The target is an RNA-binding S4 domain-containing protein from the FCB group of bacteria, and the sequence shown may be just one domain of it.

Target sequence: MRIDLFLKVSGLLKTRSIASRAIGSGAVKLNGVRAKASASVEAGSVIELVIPDGTELTLKVLVVPENTNVSRKDRKSLYSVLSREE

The site is a surface made mostly of strands, with some adjoining loop residues. The binder is a nanobody, numbered sequentially along its chain rather than by an antibody scheme.

Starting binder: QVQLQESGGGLVQAGGSLRLSCAASGSTSNIIFMGWYRQAPGKLRELVAAIDSRGKLDYADSVKGRFTISRDNAKNTVYLQMNSLKAEDTAVYYCNADLLERGKLQSYWGQGTQVTVSS

The predicted pose of the binder on its target:
């Protein structure tokens, strides 16, 4: 699954468009490296994300869903928060 | 630098048990996440079980009630007890550890150990 779609489906970012802009601005790292728009995530990937309020999240991908229909209650099960800096 | 050494894989009949071990060596003091992932031929890598530095456990739904992750902090070793094994559990099992060193995340993976469940 592409990283921009994962960020949207997991509820970490509201839209795929917002995710793409965050990636383009350098606010997203995948496995320690600045993410490319074409990058894919897999189970065990590490994502570092700076959200608009300046909070820095480090996330472990637990599950990559096979489709985009993830219920709101299942979204948080897709990842684990390893660290949070405000 | 961290090295991960996996052991305990092999061939087992359905309904049997295996215990996997993953020993971490090197600069292990800042490990914040350890876990097991598996990949079968032609399939995507998936979580099996994980434990974080606070002791939070995560299991794949497919293994709940059958597999147990545990950690020996003195040895920097995690274990995966696999009971009631099924043919669908056949995969290469990978140990993974994440470390936070001076604010920089480092992620390490073992070489993988084969688990084969025969019917």

Plausible as they may look, all structures and binding effects here are computed, and none is measured.

At the start, the binder's CDR1 residues I32 and F33 rest against target L82, with F33 also reaching K60 and L62. From CDR3, N96 hydrogen-bonds to target K60, D98 forms a salt bridge with it, and L105 touches target V46. Binder L47 and D58 lie against target L62, while framework residues Y37, R45 and W109 meet the target's E42 to G44 stretch. Each trial makes a substitution in the best design so far, called the reference.

Trial 1 is Q106→R, and with it the binder is predicted to bind more tightly than the starting design. Neither the glutamine nor the arginine at this CDR3 position keeps a steady contact with the target, so direct contacts do not explain the gain. The added positive charge might act at a distance, or the loop might settle differently. R106 is carried forward into the reference.

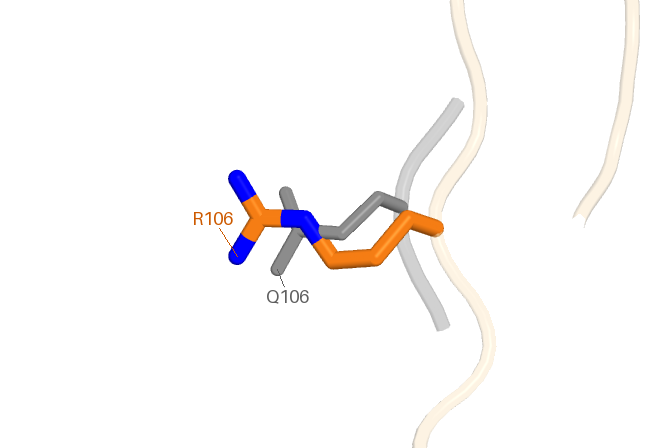
Q106→R, with no target residue near enough to draw; close-ups show the old side chain in gray, the new one in orange and target residues in blue. The close-ups each come from a single predicted structure, whose polar contacts are dashed; the description keeps to bonds found in a majority of the models.

Trial 2 is D98→N, and as long as it is included, the binder is expected to fall far short of the reference. The CDR3 aspartate lies against target K60 and L82 and pairs its negative charge with the lysine. Asparagine is almost the same shape but neutral. It still touches L82 and hydrogen-bonds to K60, and binder Y37 now touches K60 too, but the salt bridge is gone. A neutral hydrogen bond seems a poor replacement here, and D98 stays.

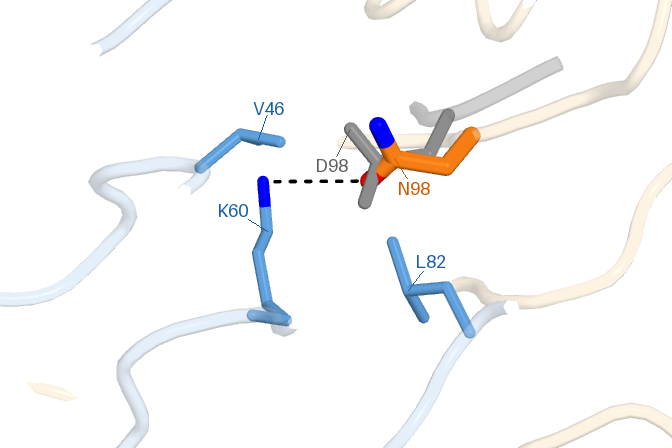
D98→N beside target V46, K60 and L82.

Trial 3 is N96→L. Were the binder to take it on, the predicted result would be a large loss of binding. The asparagine, in CDR3, hydrogen-bonds to target K60. Leucine is similar in size but has no polar group to offer a lysine's charged tip, which may be the trouble. The variant cannot be placed on the target with confidence, so its contacts are unknown. N96 is kept.

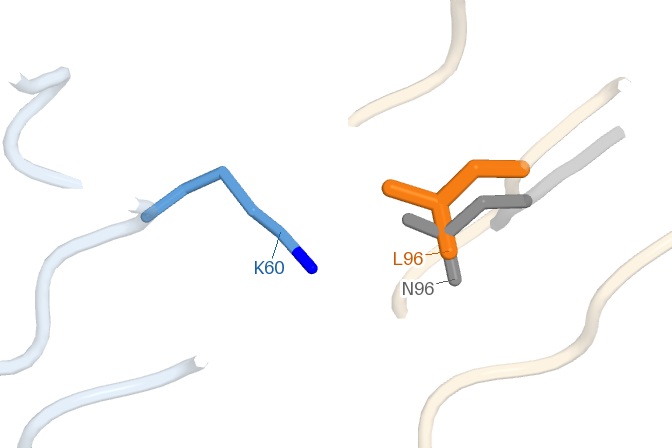
N96→L beside target K60.

Trial 4, D98→G, brings a steep decline in predicted affinity from the reference. Glycine has no side chain, so both the salt bridge to target K60 and the packing against K60 and L82 disappear. Elsewhere, binder F33 loses target L62 and binder L105 loses target T58. This suggests that the aspartate also helps to seat the residues around it, and it is retained.

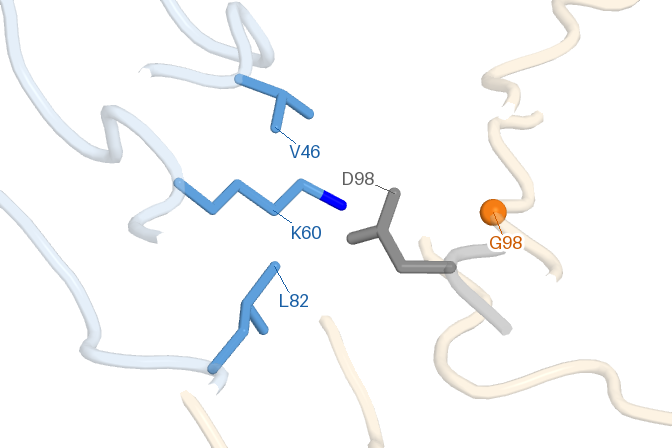
D98→G with target V46, K60 and L82.

Trial 5 is L105→F, with which the modelled binder appears to hold the target about as tightly as before. In the reference, this CDR3 leucine sits against target V46, T58 and L82, and phenylalanine touches the same residues. The largely nonpolar patch seems to have room for an aromatic ring without rewarding the extra bulk. The reference is unchanged.

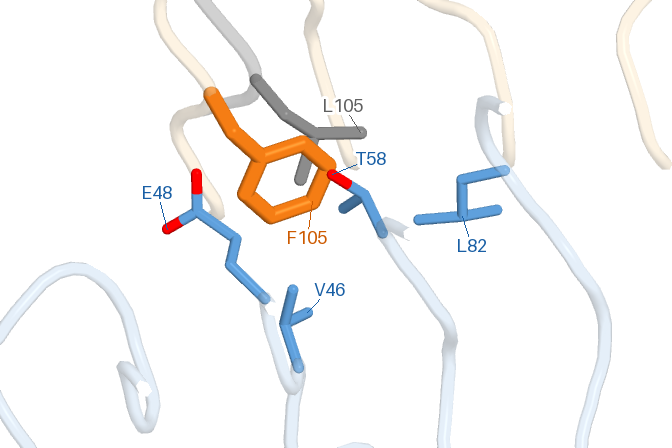
L105→F among target V46, E48, T58 and L82.

Trial 6 is D98→W, and a binder carrying it is predicted to underperform the reference by a wide margin. Tryptophan removes the charge that pairs with target K60 and puts a large double ring where a short side chain lay against K60 and L82. No reliable pose emerges. Crowding and the lost charge are both plausible causes, and this trial cannot separate them. The aspartate remains.

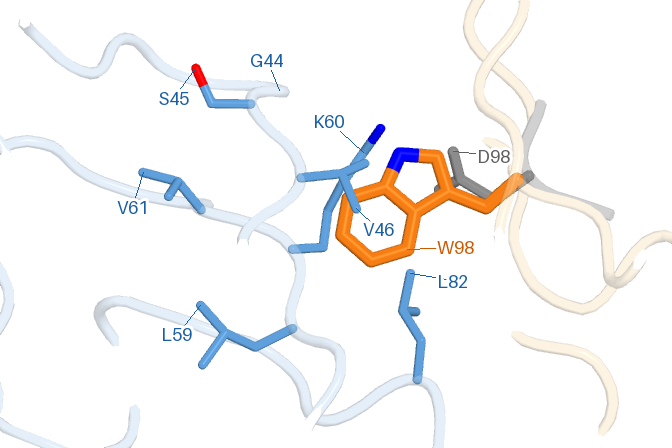
D98→W laid onto the earlier design's pose, with target residues including V46, K60 and L82.

Trial 7 is L105→V, and adopting it would, by prediction, improve binding. Valine gives up the leucine's contact with target V46 but keeps T58 and L82. Since the larger phenylalanine makes no difference and the smaller valine helps, the amount of contact is probably not what limits this position. Valine branches close to the backbone and favors an extended chain, so it may steady the loop or fit the patch more easily. V105 joins R106 in the reference.

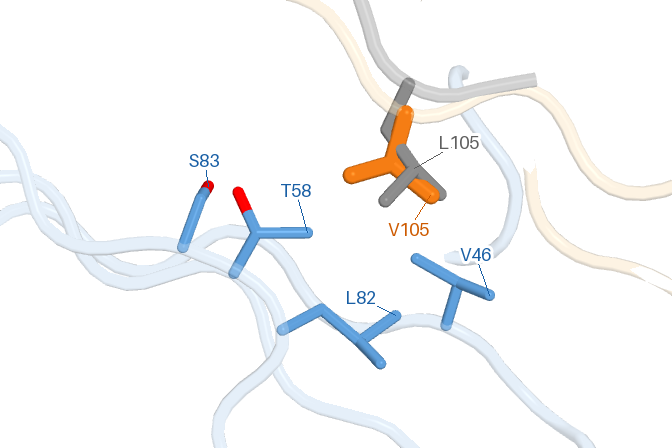
L105→V among target V46, T58, L82 and S83.

Trial 8, S53→G, is computed to lower affinity relative to the reference. This CDR2 position has no lasting contact with the target as either serine or glycine, yet binder F33 loses its contact with target S80. Glycine makes a backbone more flexible, so one possible reading is that a looser CDR2 gives less support to neighboring CDR1. S53 is kept.

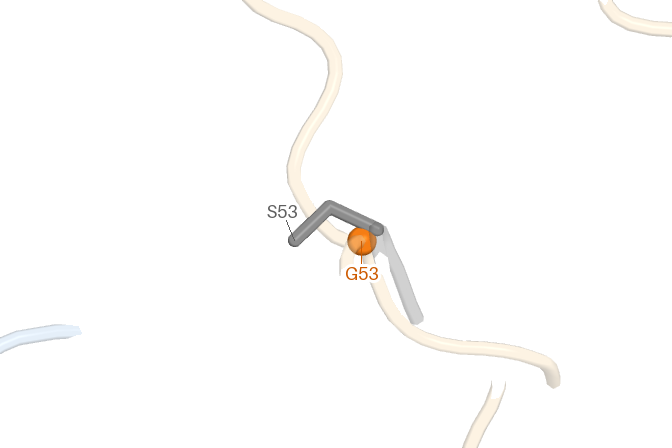
S53→G, with no target residue close enough to be drawn.

Trial 9 is F33→L, and with it the predicted binding is about as tight as the reference's. The CDR1 phenylalanine spreads across target K60, L62, S80 and L82, whereas leucine reaches only K60 and L82. A nonpolar side chain against L82 and the hydrocarbon stem of K60 appears to be enough, with the ring's wider reach adding little. With nothing gained, F33 stays.

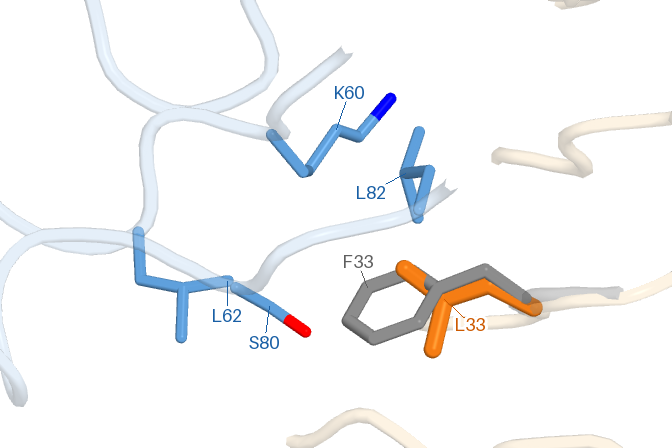
F33→L against target K60, L62, S80 and L82.

Trial 10 is T28→L, and with this substitution in place the binder is expected to track the reference closely. Neither side chain at this CDR1 position engages the target steadily, so the added hydrophobic surface has no evident partner. Binder D98 loses its packing against target K60, though not its salt bridge, at no apparent cost. The substitution is not carried forward.

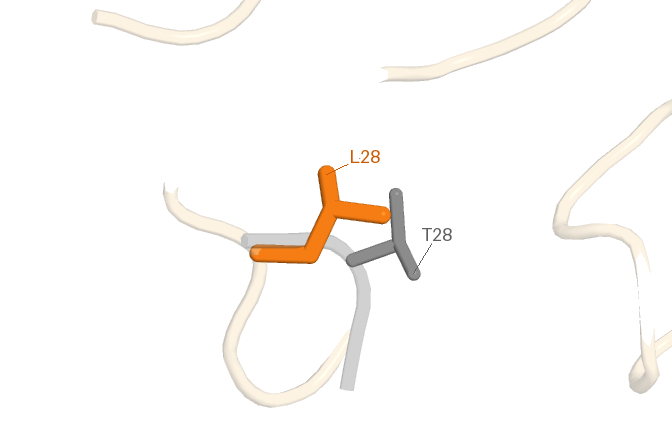
T28→L, with no target residue within drawing range.

Trial 11 is L100→N. Were the binder to take it on, predicted binding would be essentially unchanged. Although the position is in CDR3, near D98 in sequence, neither leucine nor asparagine makes steady contact with the target. That fits its indifference to a swap from nonpolar to polar. The reference keeps L100.

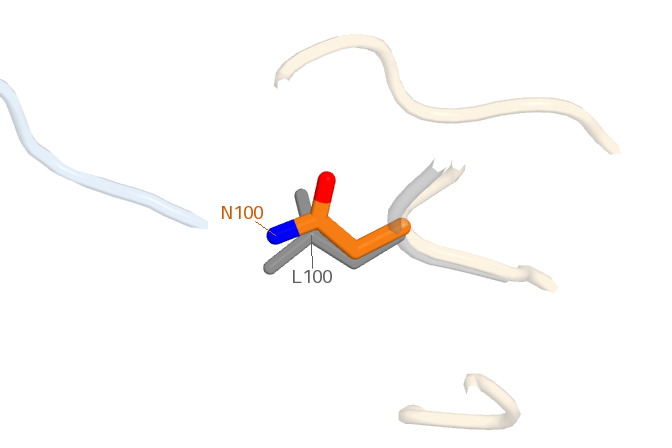
L100→N, with no target residue near enough to appear.

Trial 12, D58→G, gives a large drop in computed affinity. The CDR2 aspartate only grazes target L62, yet with glycine there the complex has no dependable pose. So slight a contact does not account for so large an effect. The residue may matter to the binder's own structure, since it lies in a strand, where glycine is often destabilizing. D58 is retained.

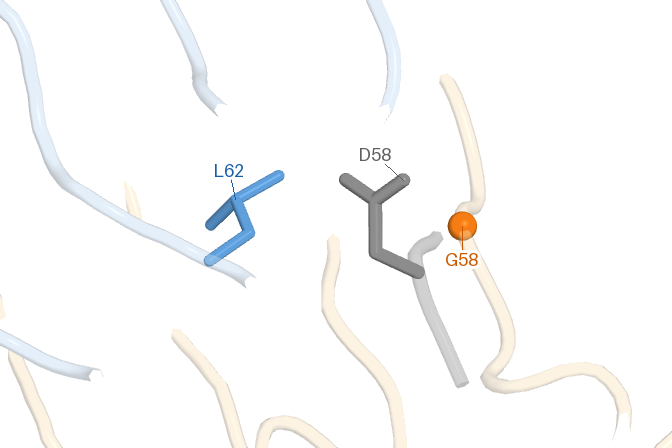
D58→G next to target L62.

Trial 13 is D98→E, with which the binder is predicted to bind far less tightly. Glutamate keeps the salt bridge to target K60 and still lies against K60 and L82, but it is one carbon longer, and the surroundings shift. Binder Y37 gains a contact with K60 and a hydrogen bond to the backbone of target V61. Meanwhile binder F33 loses target S80, and binder S107 loses its hydrogen bond to K60.

Charge alone is therefore not enough. Taken with asparagine, glycine and tryptophan, the result suggests that this position needs a negative charge at just the reach of aspartate, which stays.

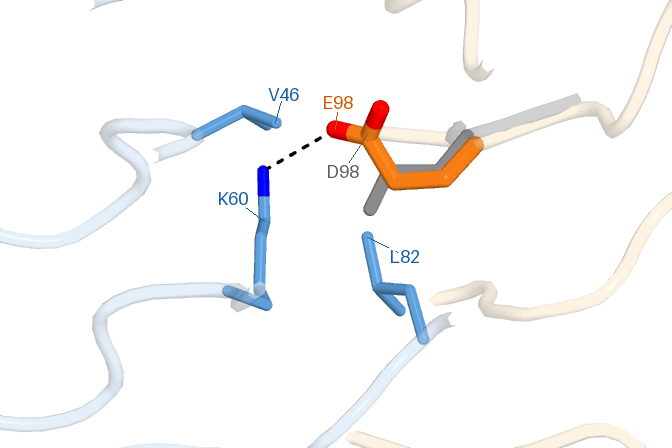
D98→E beside target V46, K60 and L82.

Trial 14 is K104→I, and a binder that includes it is predicted to stay about level with the reference. The CDR3 lysine forms a salt bridge with target E48 but also sits near the like charge of target K29. Isoleucine has no steady contact with the target at all. An attraction and a repulsion are removed together, and they may roughly cancel. K104 remains in the reference.

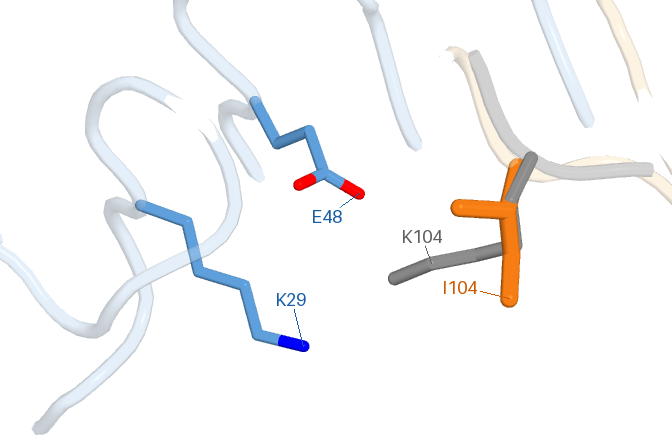
K104→I near target K29 and E48.

Trial 15 is D58→K, and taking it on would mean a loss of predicted binding. Lysine rests against target L62, which the aspartate only brushes, so fuller contact does not bring a better outcome. The penalty is milder than with glycine. Perhaps having a side chain preserves some local structure, while the short, acidic one suits the surroundings best, but the contacts do not settle this. D58 stays.

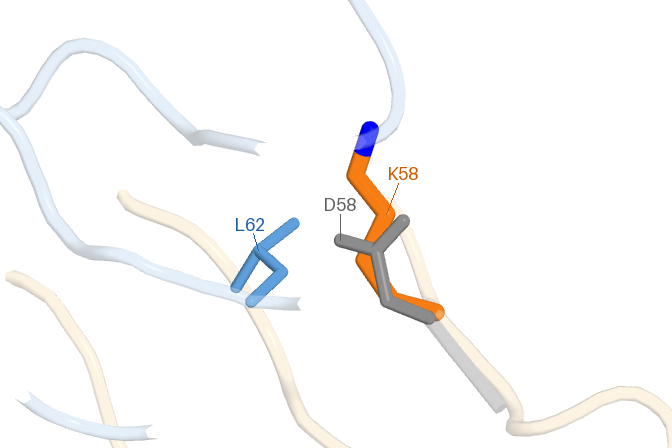
D58→K next to target L62.

Trial 16, N96→Y, shows a sharp decline in modelled affinity from the reference. The asparagine's hydrogen bond to target K60 is made by a compact amide. Tyrosine can hydrogen-bond too, but its hydroxyl sits at the far end of a bulky ring, and the variant's placement on the target is uncertain. Together with the leucine result, this suggests that the position needs to be both small and polar. N96 is kept.

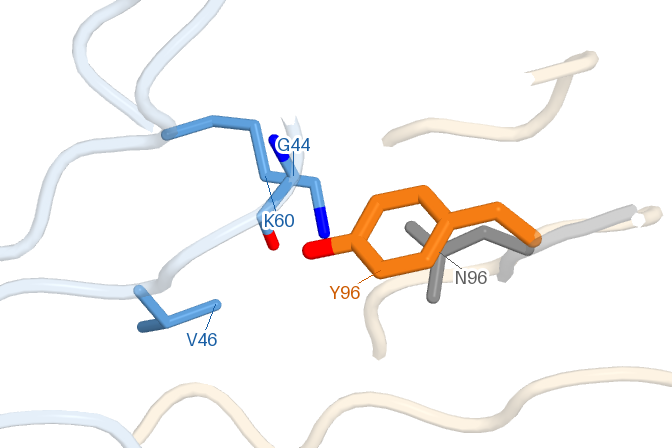
N96→Y laid onto the earlier design's pose, with target G44, V46 and K60.

Trial 17 is D98→N again, now in the reference containing V105, and with it the modelled binder appears to bind much less tightly. Asparagine hydrogen-bonds to target K60 and lies against K60 and L82, but cannot form the salt bridge. Binder F33 also loses target S80, and binder S107 loses its bond to K60. A large penalty in both backgrounds supports the inference that the charge matters along with the size, and D98 is retained.

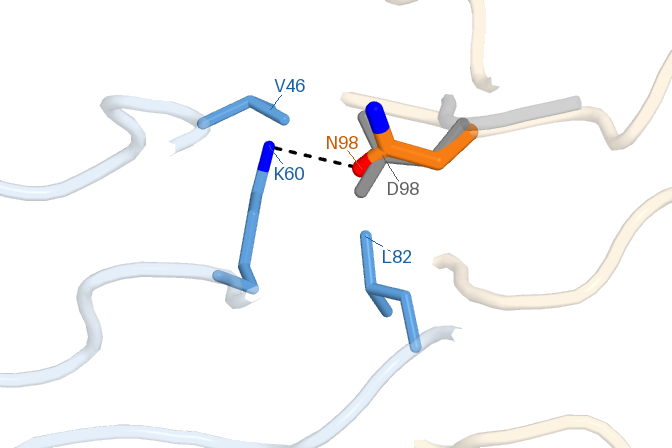
D98→N with target V46, K60 and L82.

The best design overall is the reference established in trial 7, carrying Q106→R + L105→V. It is predicted to bind far better than the starting design, and its interface is modelled with confidence.

Final binder: QVQLQESGGGLVQAGGSLRLSCAASGSTSNIIFMGWYRQAPGKLRELVAAIDSRGKLDYADSVKGRFTISRDNAKNTVYLQMNSLKAEDTAVYYCNADLLERGKVRSYWGQGTQVTVSS

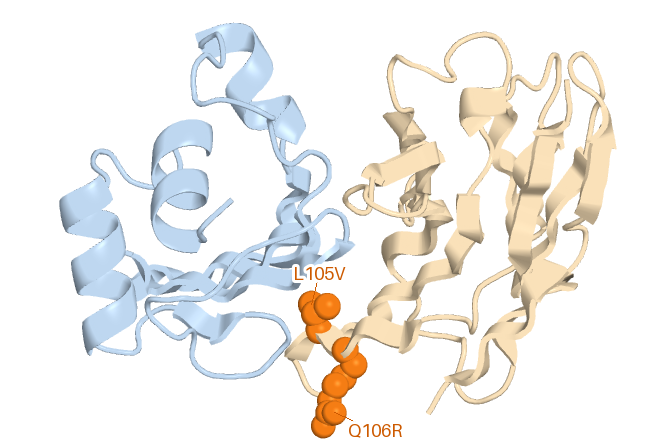
The whole final complex, with the target in pale blue, the binder in pale orange and the side chains that differ from the start as orange spheres.

The predictions favor a binder built around target K60. That lysine takes a salt bridge from binder D98 and hydrogen bonds from N96 and S107. Position 98 does best with a short acid, and position 96 with a small polar amide. Beside them, the predictions favor nonpolar cover for target L82, supplied by binder I32, F33 and V105. Leucine serves about as well as phenylalanine at 33, while compact valine is preferred to leucine or phenylalanine at 105.

The framework completes the modelled interface, with binder R45 pairing with target E42, Y37 and W109 lying against the stretch around G44, and L47 touching L62, although no trial tests these positions. Arginine is favored at binder position 106 despite having no steady contact, and positions 28, 100 and 104 tolerate the substitutions tried. The changes to avoid, by these predictions, are neutralizing, removing or lengthening the side chain of D98, putting a hydrophobic or bulky residue at 96, introducing glycine at 53 or 58, and reversing the charge at 58.